A glutamate stood out among the alanines of one helix on the target, an ABM domain-containing protein from Streptomyces. That helix and a neighbouring helical stretch formed the site for a nanobody (VHH) of 122 residues.

Target sequence: MPTFINKLTVQGDINEFLAAKEAITAFMSSQPGHIGNQTLRSLSEPGVFVEVAHWDDPAAHQAAVSSAEFRSLVAPLAALAKPEPGLFEVVESGARLQEDGTYA

Starting nanobody: ELQLVESGGGLVQAGGSLTVSCAASGRTFSIKVMAWSRQAPGKERELVAGITREGYTYYADTVKGRFTISRDNAKNTLYLQMNSLKPEDTAMYYCAAIPGGRRGPNGKPIYWGQGTQVTVSG

Computed backbone of the complex, before any changes:
């Protein structure tokens, strides 16, 4: 399962960053092959965020990020945060033990 | 379904002001972000300004300080107040609505209006 991870270091107004990010998340969540996402905020550096998104395959992710819509939505973010993106594959997964003795 | 209709475009001299508006009808409660985009001849469409359901705004650097996005929830209308207009602002201006995510093969597209032409001379 391809996983997109992008560290975002905010350089401007955090509320403006989150508003611009919400538009991108809303668009991406409706794209073919998008499974889900989490937007994480660093507990030690409040201006640092990490986007984690899961995709069906790398081609679906590439189609979404190559779209004119995505380019338009991401352009305002460039002034608000420094991105450090990457696309990853899962090497290992763990599960949490449930109270019924199964892993979730 | 959601429909978006822009109005208020026209010809204005450089340094002038203009307000464009977008009337939204249909299922407006599911929209996470509304935005204005523009497209000049021979260029790609670019986002100009956006506003979240909560009222937070963001702008392209090229318009920050000159343009103000706003919405009137009672009228379901989105506005873009454009001040200190430049010839470079000449474009077709489109209203856009970005719905909340739905996972699955039948995701929802961005909804677009037909556009309203803004021409800045001088």
């Amino acid at each position: 399962m391809p996983t997109f991870i992008n560290k975002l270091t905010v350089q401007g107004d955090i509320n403006e960053f989150l508003a611009a990010k919400e538009a991108i998340t809303a668009f991406m969540s409706s794209q073919p092959g998008h499974i889900g996402n989490q937007t994480l905020r660093s507990l030690s550096e409040p201006g640092v965020f990490v986007e984690v998104a899961h995709w069906d395959d790398p081609a679906a992710h590439q189609a979404a990020v190559s779209s004119a819509e995505f380019r338009s939505l991401v352009a305002p973010l460039a002034a608000l945060a420094k991105p450090e993106p990457g696309l990853f594959e899962v090497v290992e997964s763990g599960a949490r033990l449930q109270e019924d003795g199964t892993y979730a | 379904e959601l429909q978006l209709v822009e109005s208020g475009g026209g010809l204005v001299q450089a340094g002038g002001s203009l307000t464009v508006s977008c009337a939204a009808s249909g299922r407006t409660f599911s929209i996470k972000v509304m935005a204005w985009s523009r497209q000049a001849p021979g260029k790609e469409r670019e986002l100009v300004a956006g506003i979240t359901r909560e009222g937070y705004t963001y702008y392209a650097d090229t318009v920050k300080g000159r343009f103000t996005i706003s919405r009137d929830n009672a009228k379901n209308t989105l506005y873009l107040q454009m001040n200190s207009l430049k010839p470079e602002d000449t474009a077709m201006y489109y209203c856009a609505a970005i719905p909340g995510g739905r996972r699955g093969p039948n995701g929802k597209p961005i909804y677009w209006g037909q556009g309203t032409q803004v021409t800045v001379s001088g």

All structures and binding outcomes described here were computed predictions, not measurements. Numbering runs sequentially along each chain, without an antibody scheme.

At the start, that glutamate, target E22, lay against binder V33 in CDR1 and binder T52 and E54 in CDR2, while CDR3 reached across target F27. Each mutant was built on and compared with the template, the best design up to that point.

## Mutant 1: positions 32 and 58

With K32->R in CDR1 and Y58->L in CDR2, predicted affinity was far lower. K32 had rested on target A26, and the Y58 ring had covered target E16, A19, A20, A23 and P76. The mutant could not be placed reliably. Leucine may have covered that shallow patch poorly, but neither edit was isolated, and the starting design remained the template.

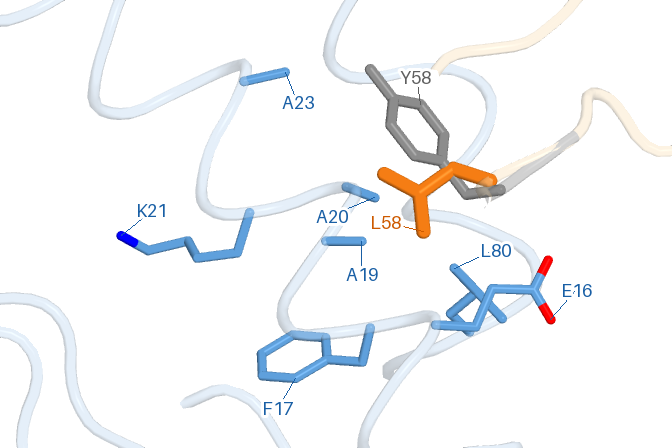
Y58->L laid onto the template's pose near target E16, A19, A20 and A23, with the old side chain gray, the new one orange and target residues blue. Only one of the repeated predictions is pictured each time, with dashes for its possible hydrogen bonds; the description keeps to bonds found in a majority of the models.

## Mutant 2: position 56

Y56->R in CDR2 was predicted to boost binding greatly. The tyrosine had leaned on target N15, whereas the arginine formed a salt bridge with target E22. A positive charge probably suited a carboxylate that also had binder E54 close by. In CDR3, R103 and G104 gained hydrogen bonds to the backbone of target G33 and S30, respectively, while I110 left target F27. This mutant became the template.

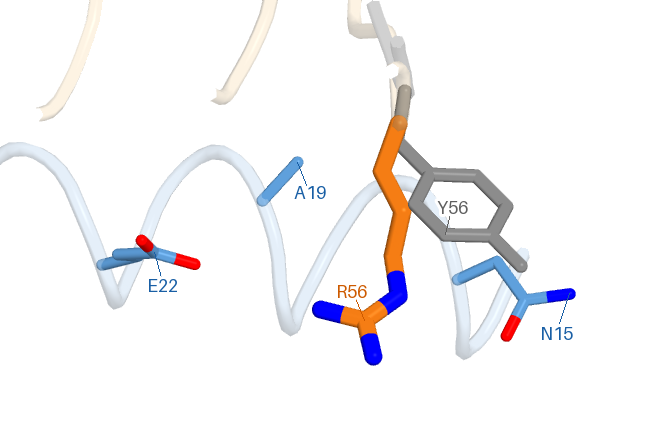
Y56->R with target N15, A19 and E22.

## Mutant 3: positions 32 and 58

K32->R together with Y58->F improved predicted binding. R32 kept the contact with target A26 and added a salt bridge to target E22, while F58, lacking the hydroxyl, covered the same largely nonpolar patch and regained target A23. Framework residues E44 and L47 engaged target R71 and L73, respectively. Either edit could have supplied the gain, and both were carried forward.

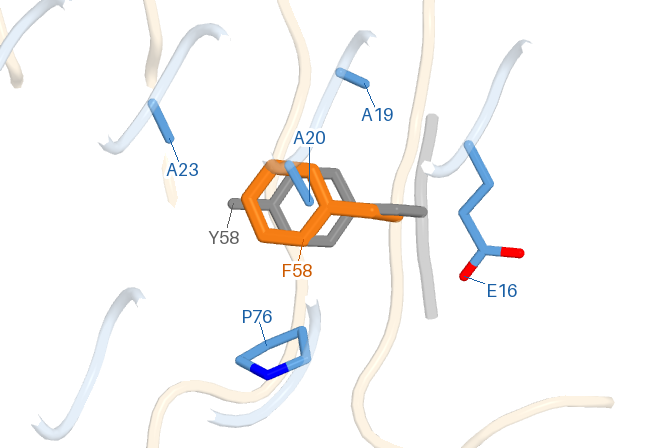
Y58->F against target E16, A19, A20, A23 and P76.

## Mutant 4: positions 56 and 58

The CDR2 pair R56->V and F58->W sharply reduced predicted binding. In this template R56 only grazed target N15, L18 and A19, while F58 lay across the target's alanine patch. No dependable pose emerged. Tryptophan may have been too bulky, or the positive charge may have been missed; both edits were dropped.

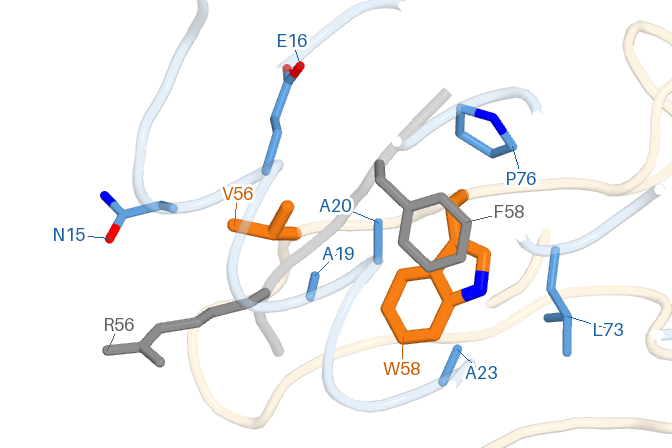
F58->W and R56->V near target N15, E16, A19, A20, A23 and P76.

## Mutant 5: positions 58 and 103

For F58->I with R103->Q in CDR3, predicted affinity was much lower. Isoleucine retained most of the ring's contacts but no longer reached target A23. R103 had formed a salt bridge with target D56, and the neutral glutamine found no lasting partner. Either loss could have mattered, and the template stood.

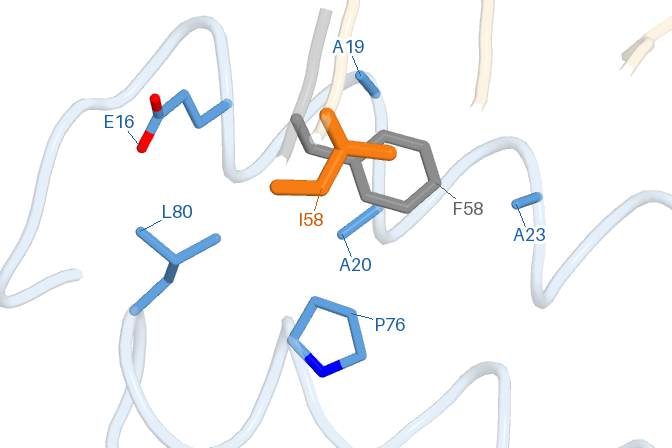
F58->I beside target E16, A19, A20, A23 and P76.

## Mutant 6: positions 58 and 103

F58->Y and R103->S were expected to reduce affinity. Tyrosine touched the same target residues as phenylalanine, whereas the short serine gave up the salt bridge to target D56. That was the visible loss, although a hydroxyl on a nonpolar surface may also have carried a cost. Neither edit was kept.

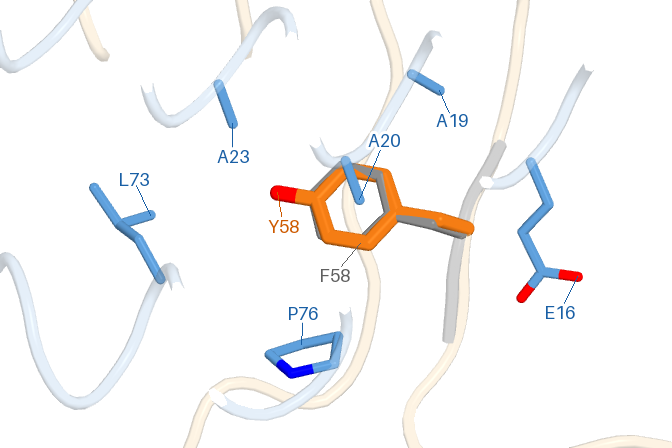
F58->Y with target E16, A19, A20, A23, L73 and P76.

## Mutant 7: positions 56 and 58

Combining R56->W with F58->H was predicted to diminish binding severely, and the mutant was set aside. It had no trustworthy placement on the target. By inference, tryptophan removed a useful charge near an acidic helix, while the smaller, more polar histidine was a poor substitute for phenylalanine over the target's alanines.

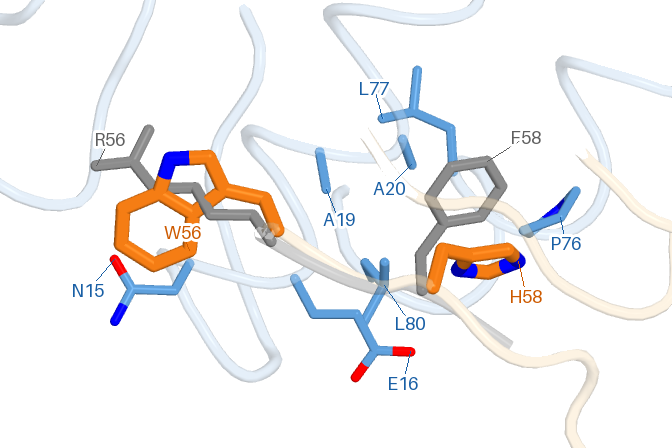
F58->H and R56->W laid onto the template's pose near target N15, E16, A19, A20 and P76.

## Mutant 8: positions 54 and 106

After E54->D in CDR2 and N106->G in CDR3, predicted affinity was higher. The shorter acid still sat near the like charge of target E22, and position 106 had no stable target contact before or after. Binder R56, however, recovered its salt bridge with target E22, perhaps because aspartate left it more room. The edits were not separated, and both entered the template.

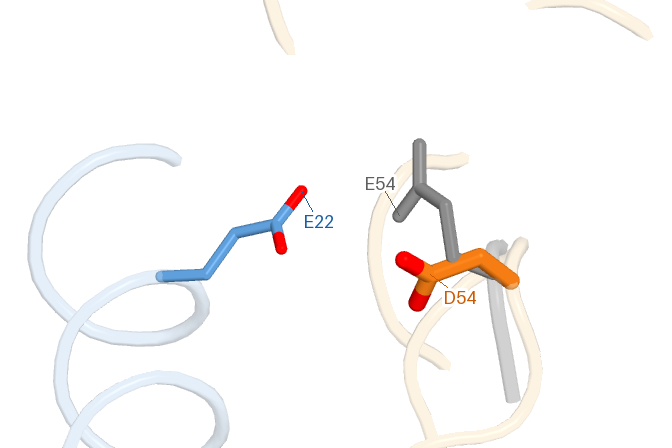
E54->D next to target E22.

## Mutant 9: position 52

T52->F alone made predicted affinity far lower. This CDR2 threonine had fitted against target A19 and E22, and with phenylalanine the nanobody found no convincing pose. The likeliest reading was that a large ring did not fit so close to the helix. T52 was retained.

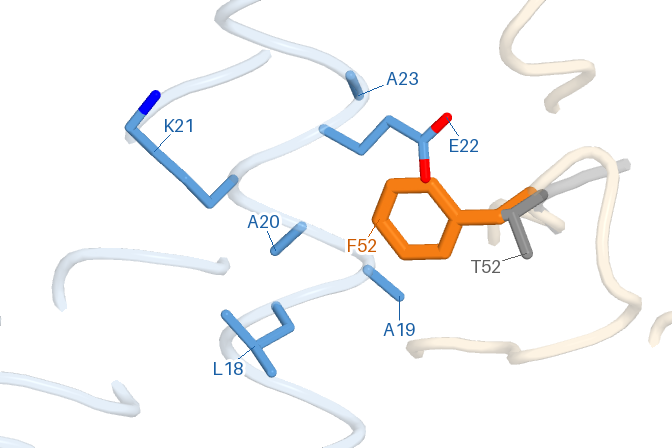
T52->F laid onto the template's pose near target L18, A19, E22 and A23.

## Mutant 10: positions 98 and 99

The CDR3 edits I98->L and P99->I left predicted binding essentially unchanged. Leucine preserved the packing against target A26 and F27 and also reached target L73, while position 99 made no persistent contact in either form. One aliphatic side chain apparently served about as well as the other at 98. The template was not replaced.

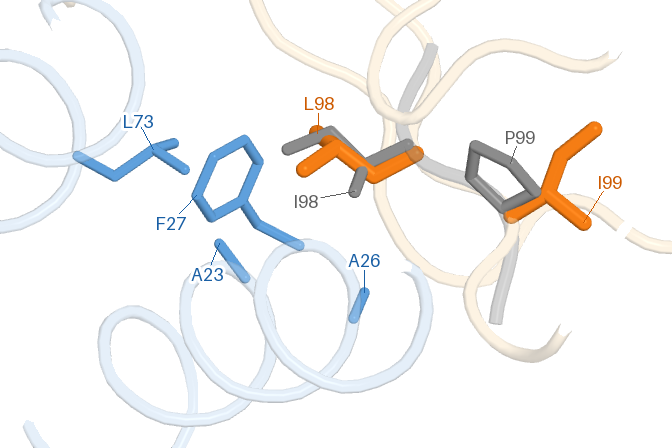
I98->L and P99->I with target A23, A26, F27 and L73.

## Mutant 11: positions 101 and 106

With G101->N and G106->N in CDR3, predicted affinity stayed about level. The backbone of G101 had hydrogen-bonded to target S29. Asparagine merely brushed that serine, but binder G100 picked up a backbone bond to it, which may have compensated. Position 106 still had no steady partner, and neither edit was adopted.

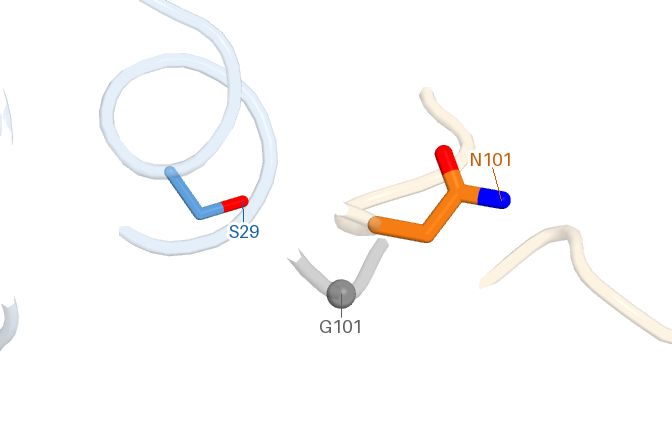
G101->N beside target S29.

## Mutant 12: position 33

V33->H in CDR1 was expected to reduce affinity drastically. Valine had nestled against target E22 and A23, and the histidine mutant could not be positioned with confidence. As at position 52, the space seemed too tight for a ring. The template kept V33.

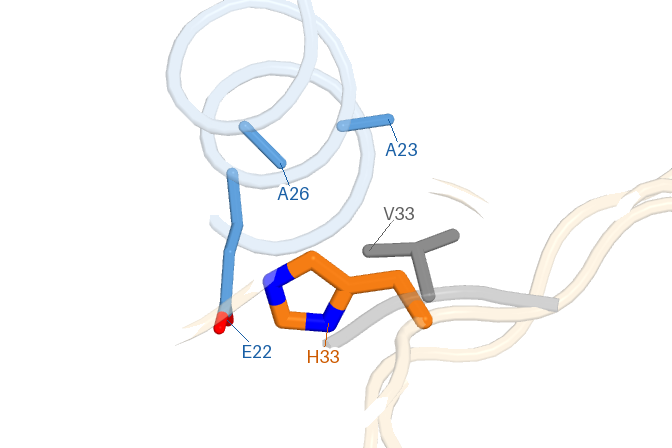
V33->H laid onto the template's pose near target E22, A23 and A26.

## Mutant 13: positions 101 and 109

G101->T plus P109->M, both in CDR3, reduced predicted binding. Threonine maintained the backbone hydrogen bond to target S29, and methionine extended the proline's contact with target F27 to S30 and Q31. These contacts did not explain the decline; altered loop shape was one possibility. Both edits were discarded.

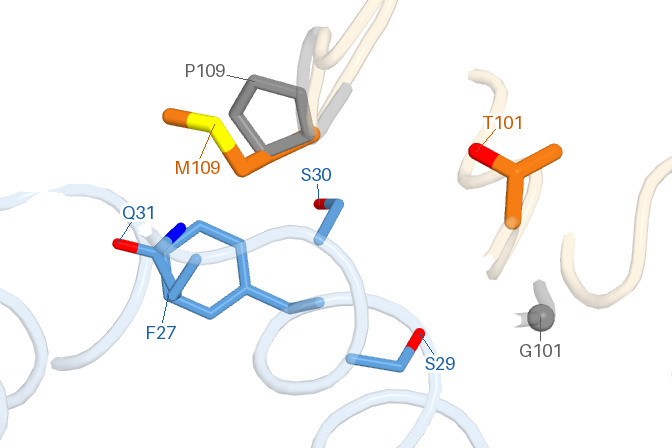
P109->M and G101->T with target F27, S29, S30 and Q31.

## Mutant 14: position 57

T57->L in CDR2 made no appreciable difference to predicted affinity. Both side chains only skimmed target E16 and A19. Elsewhere, binder I98 and I110 gained packing while R56 lost its salt bridge to target E22, shifts that may have offset each other. The template kept its threonine.

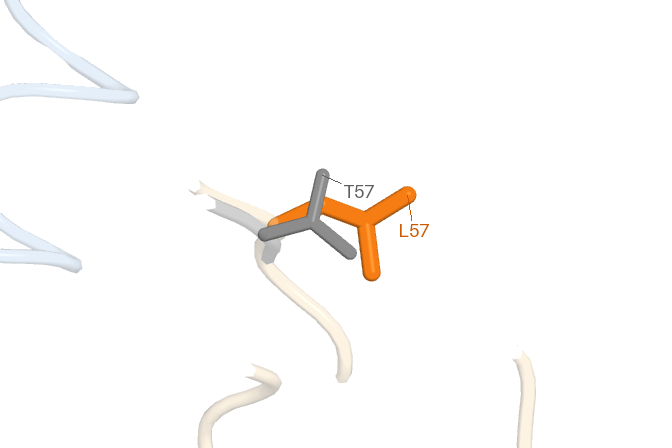
T57->L, with no target residue close enough to be drawn.

## Mutant 15: positions 32 and 58

R32->T and F58->I were predicted to diminish binding greatly, and were not carried forward. No reliable complex was obtained. Threonine could not replace the salt bridge from R32 to target E22, and isoleucine had already covered less of the alanine patch in mutant 5, so both edits plausibly contributed.

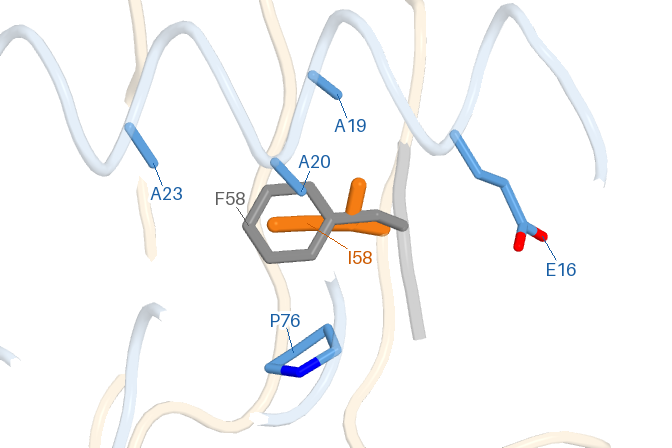
F58->I near target E16, A19, A20, A23 and P76.

## Mutant 16: positions 58 and 59

Pairing F58->L with Y59->F in CDR2 gave lower predicted affinity. Position 59 kept its hydrogen bond to target E16, which ran through the binder's backbone. Leucine fell short of target A23, and binder R56 traded its salt bridge with target E22 for contact with target L18. Those losses seemed the likelier causes, and the template stayed.

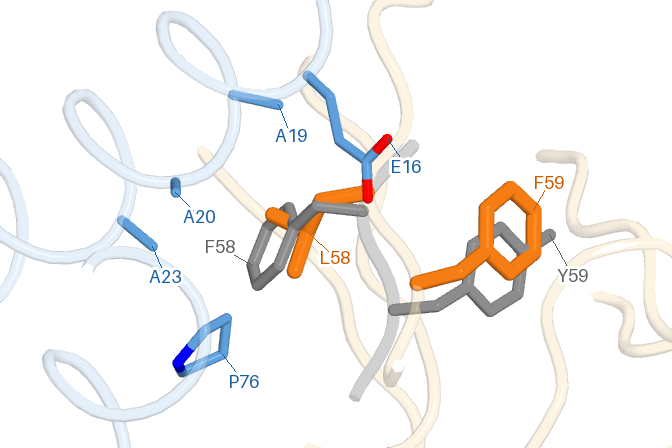
F58->L and Y59->F against target E16, A19, A20, A23 and P76.

## Mutant 17: positions 33 and 52

With V33->D and T52->I, predicted binding was heavily reduced. Both original residues had touched target E22, and the mutant had no credible pose. Aspartate would have pressed a negative charge against that glutamate, while isoleucine added bulk and removed a hydroxyl nearby. The pair was dropped.

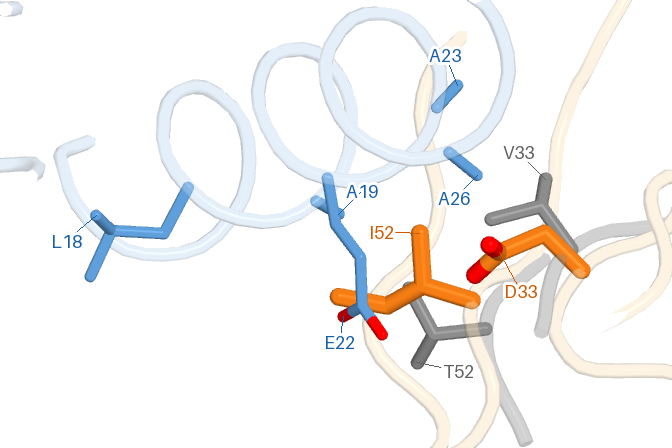
V33->D and T52->I laid onto the template's pose near target A19, E22, A23 and A26.

## Mutant 18: positions 59 and 101

Y59->H and G101->Q were expected to leave affinity much as it was. Histidine preserved the backbone hydrogen bond to target E16. Glutamine lost the glycine's bond to target S29 and only lightly met target S30, while binder L47 gained packing against target S72. The lost bond appeared dispensable here, but the template was unchanged.

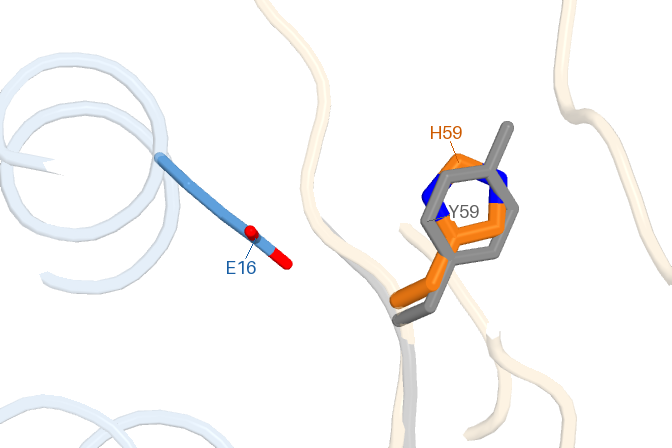
Y59->H beside target E16.

## Mutant 19: positions 58 and 99

F58->A with P99->S yielded far lower predicted affinity, and the binding pose became uncertain. Alanine removed the ring that had spanned the target's alanines and P76. P99 had lacked a steady target contact, so the ring was the likelier loss, although serine could also have loosened CDR3. Neither edit was retained.

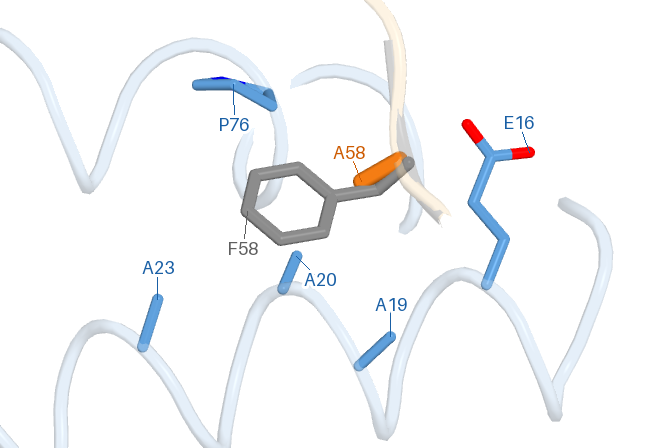
F58->A laid onto the template's pose near target E16, A19, A20, A23 and P76.

## The final template

Mutant 8 was the best design overall, carrying K32->R, E54->D, Y56->R, Y58->F and N106->G. Its interface was modelled with confidence, and its predicted affinity was far higher than that of the starting nanobody.

Final sequence: ELQLVESGGGLVQAGGSLTVSCAASGRTFSIRVMAWSRQAPGKERELVAGITRDGRTFYADTVKGRFTISRDNAKNTLYLQMNSLKPEDTAMYYCAAIPGGRRGPGGKPIYWGQGTQVTVSG

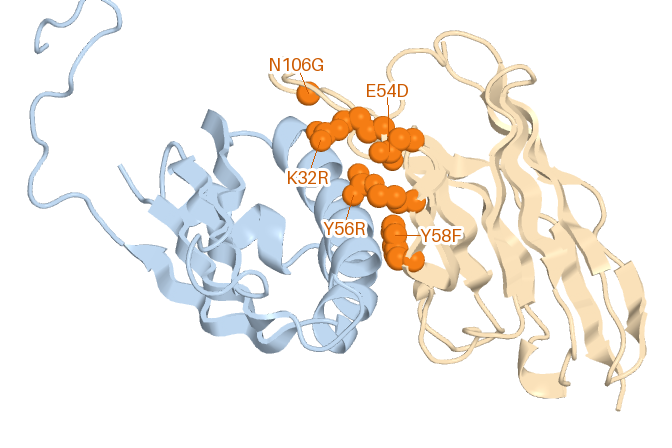
The whole final complex, with the target pale blue, the binder pale orange and side chains that differ from the start as orange spheres.

## What this target wants from a binder

The predictions favored long, positive side chains around target E22. Arginine at binder 56 was the only edit shown to help on its own, and arginine at 32 reached the same glutamate. Closer in, compact V33 and T52 were preferred. At binder 58, phenylalanine appeared best suited to the patch of target A19, A20, A23 and P76, though every edit there came with another.

Around this core, binder I98, P109 and I110 supplied nonpolar cover for target F27, and framework K64 and E44 paired with target E16 and R71, respectively. Positions 57, 59, 98 and 101 accepted some substitutions without predicted gain.

The predictions argued against rings at binder 33 or 52. Less directly, from paired edits, they also disfavored an acid at 33, loss of arginine at 32, 56 or 103, and a smaller, bulkier or more polar replacement for F58.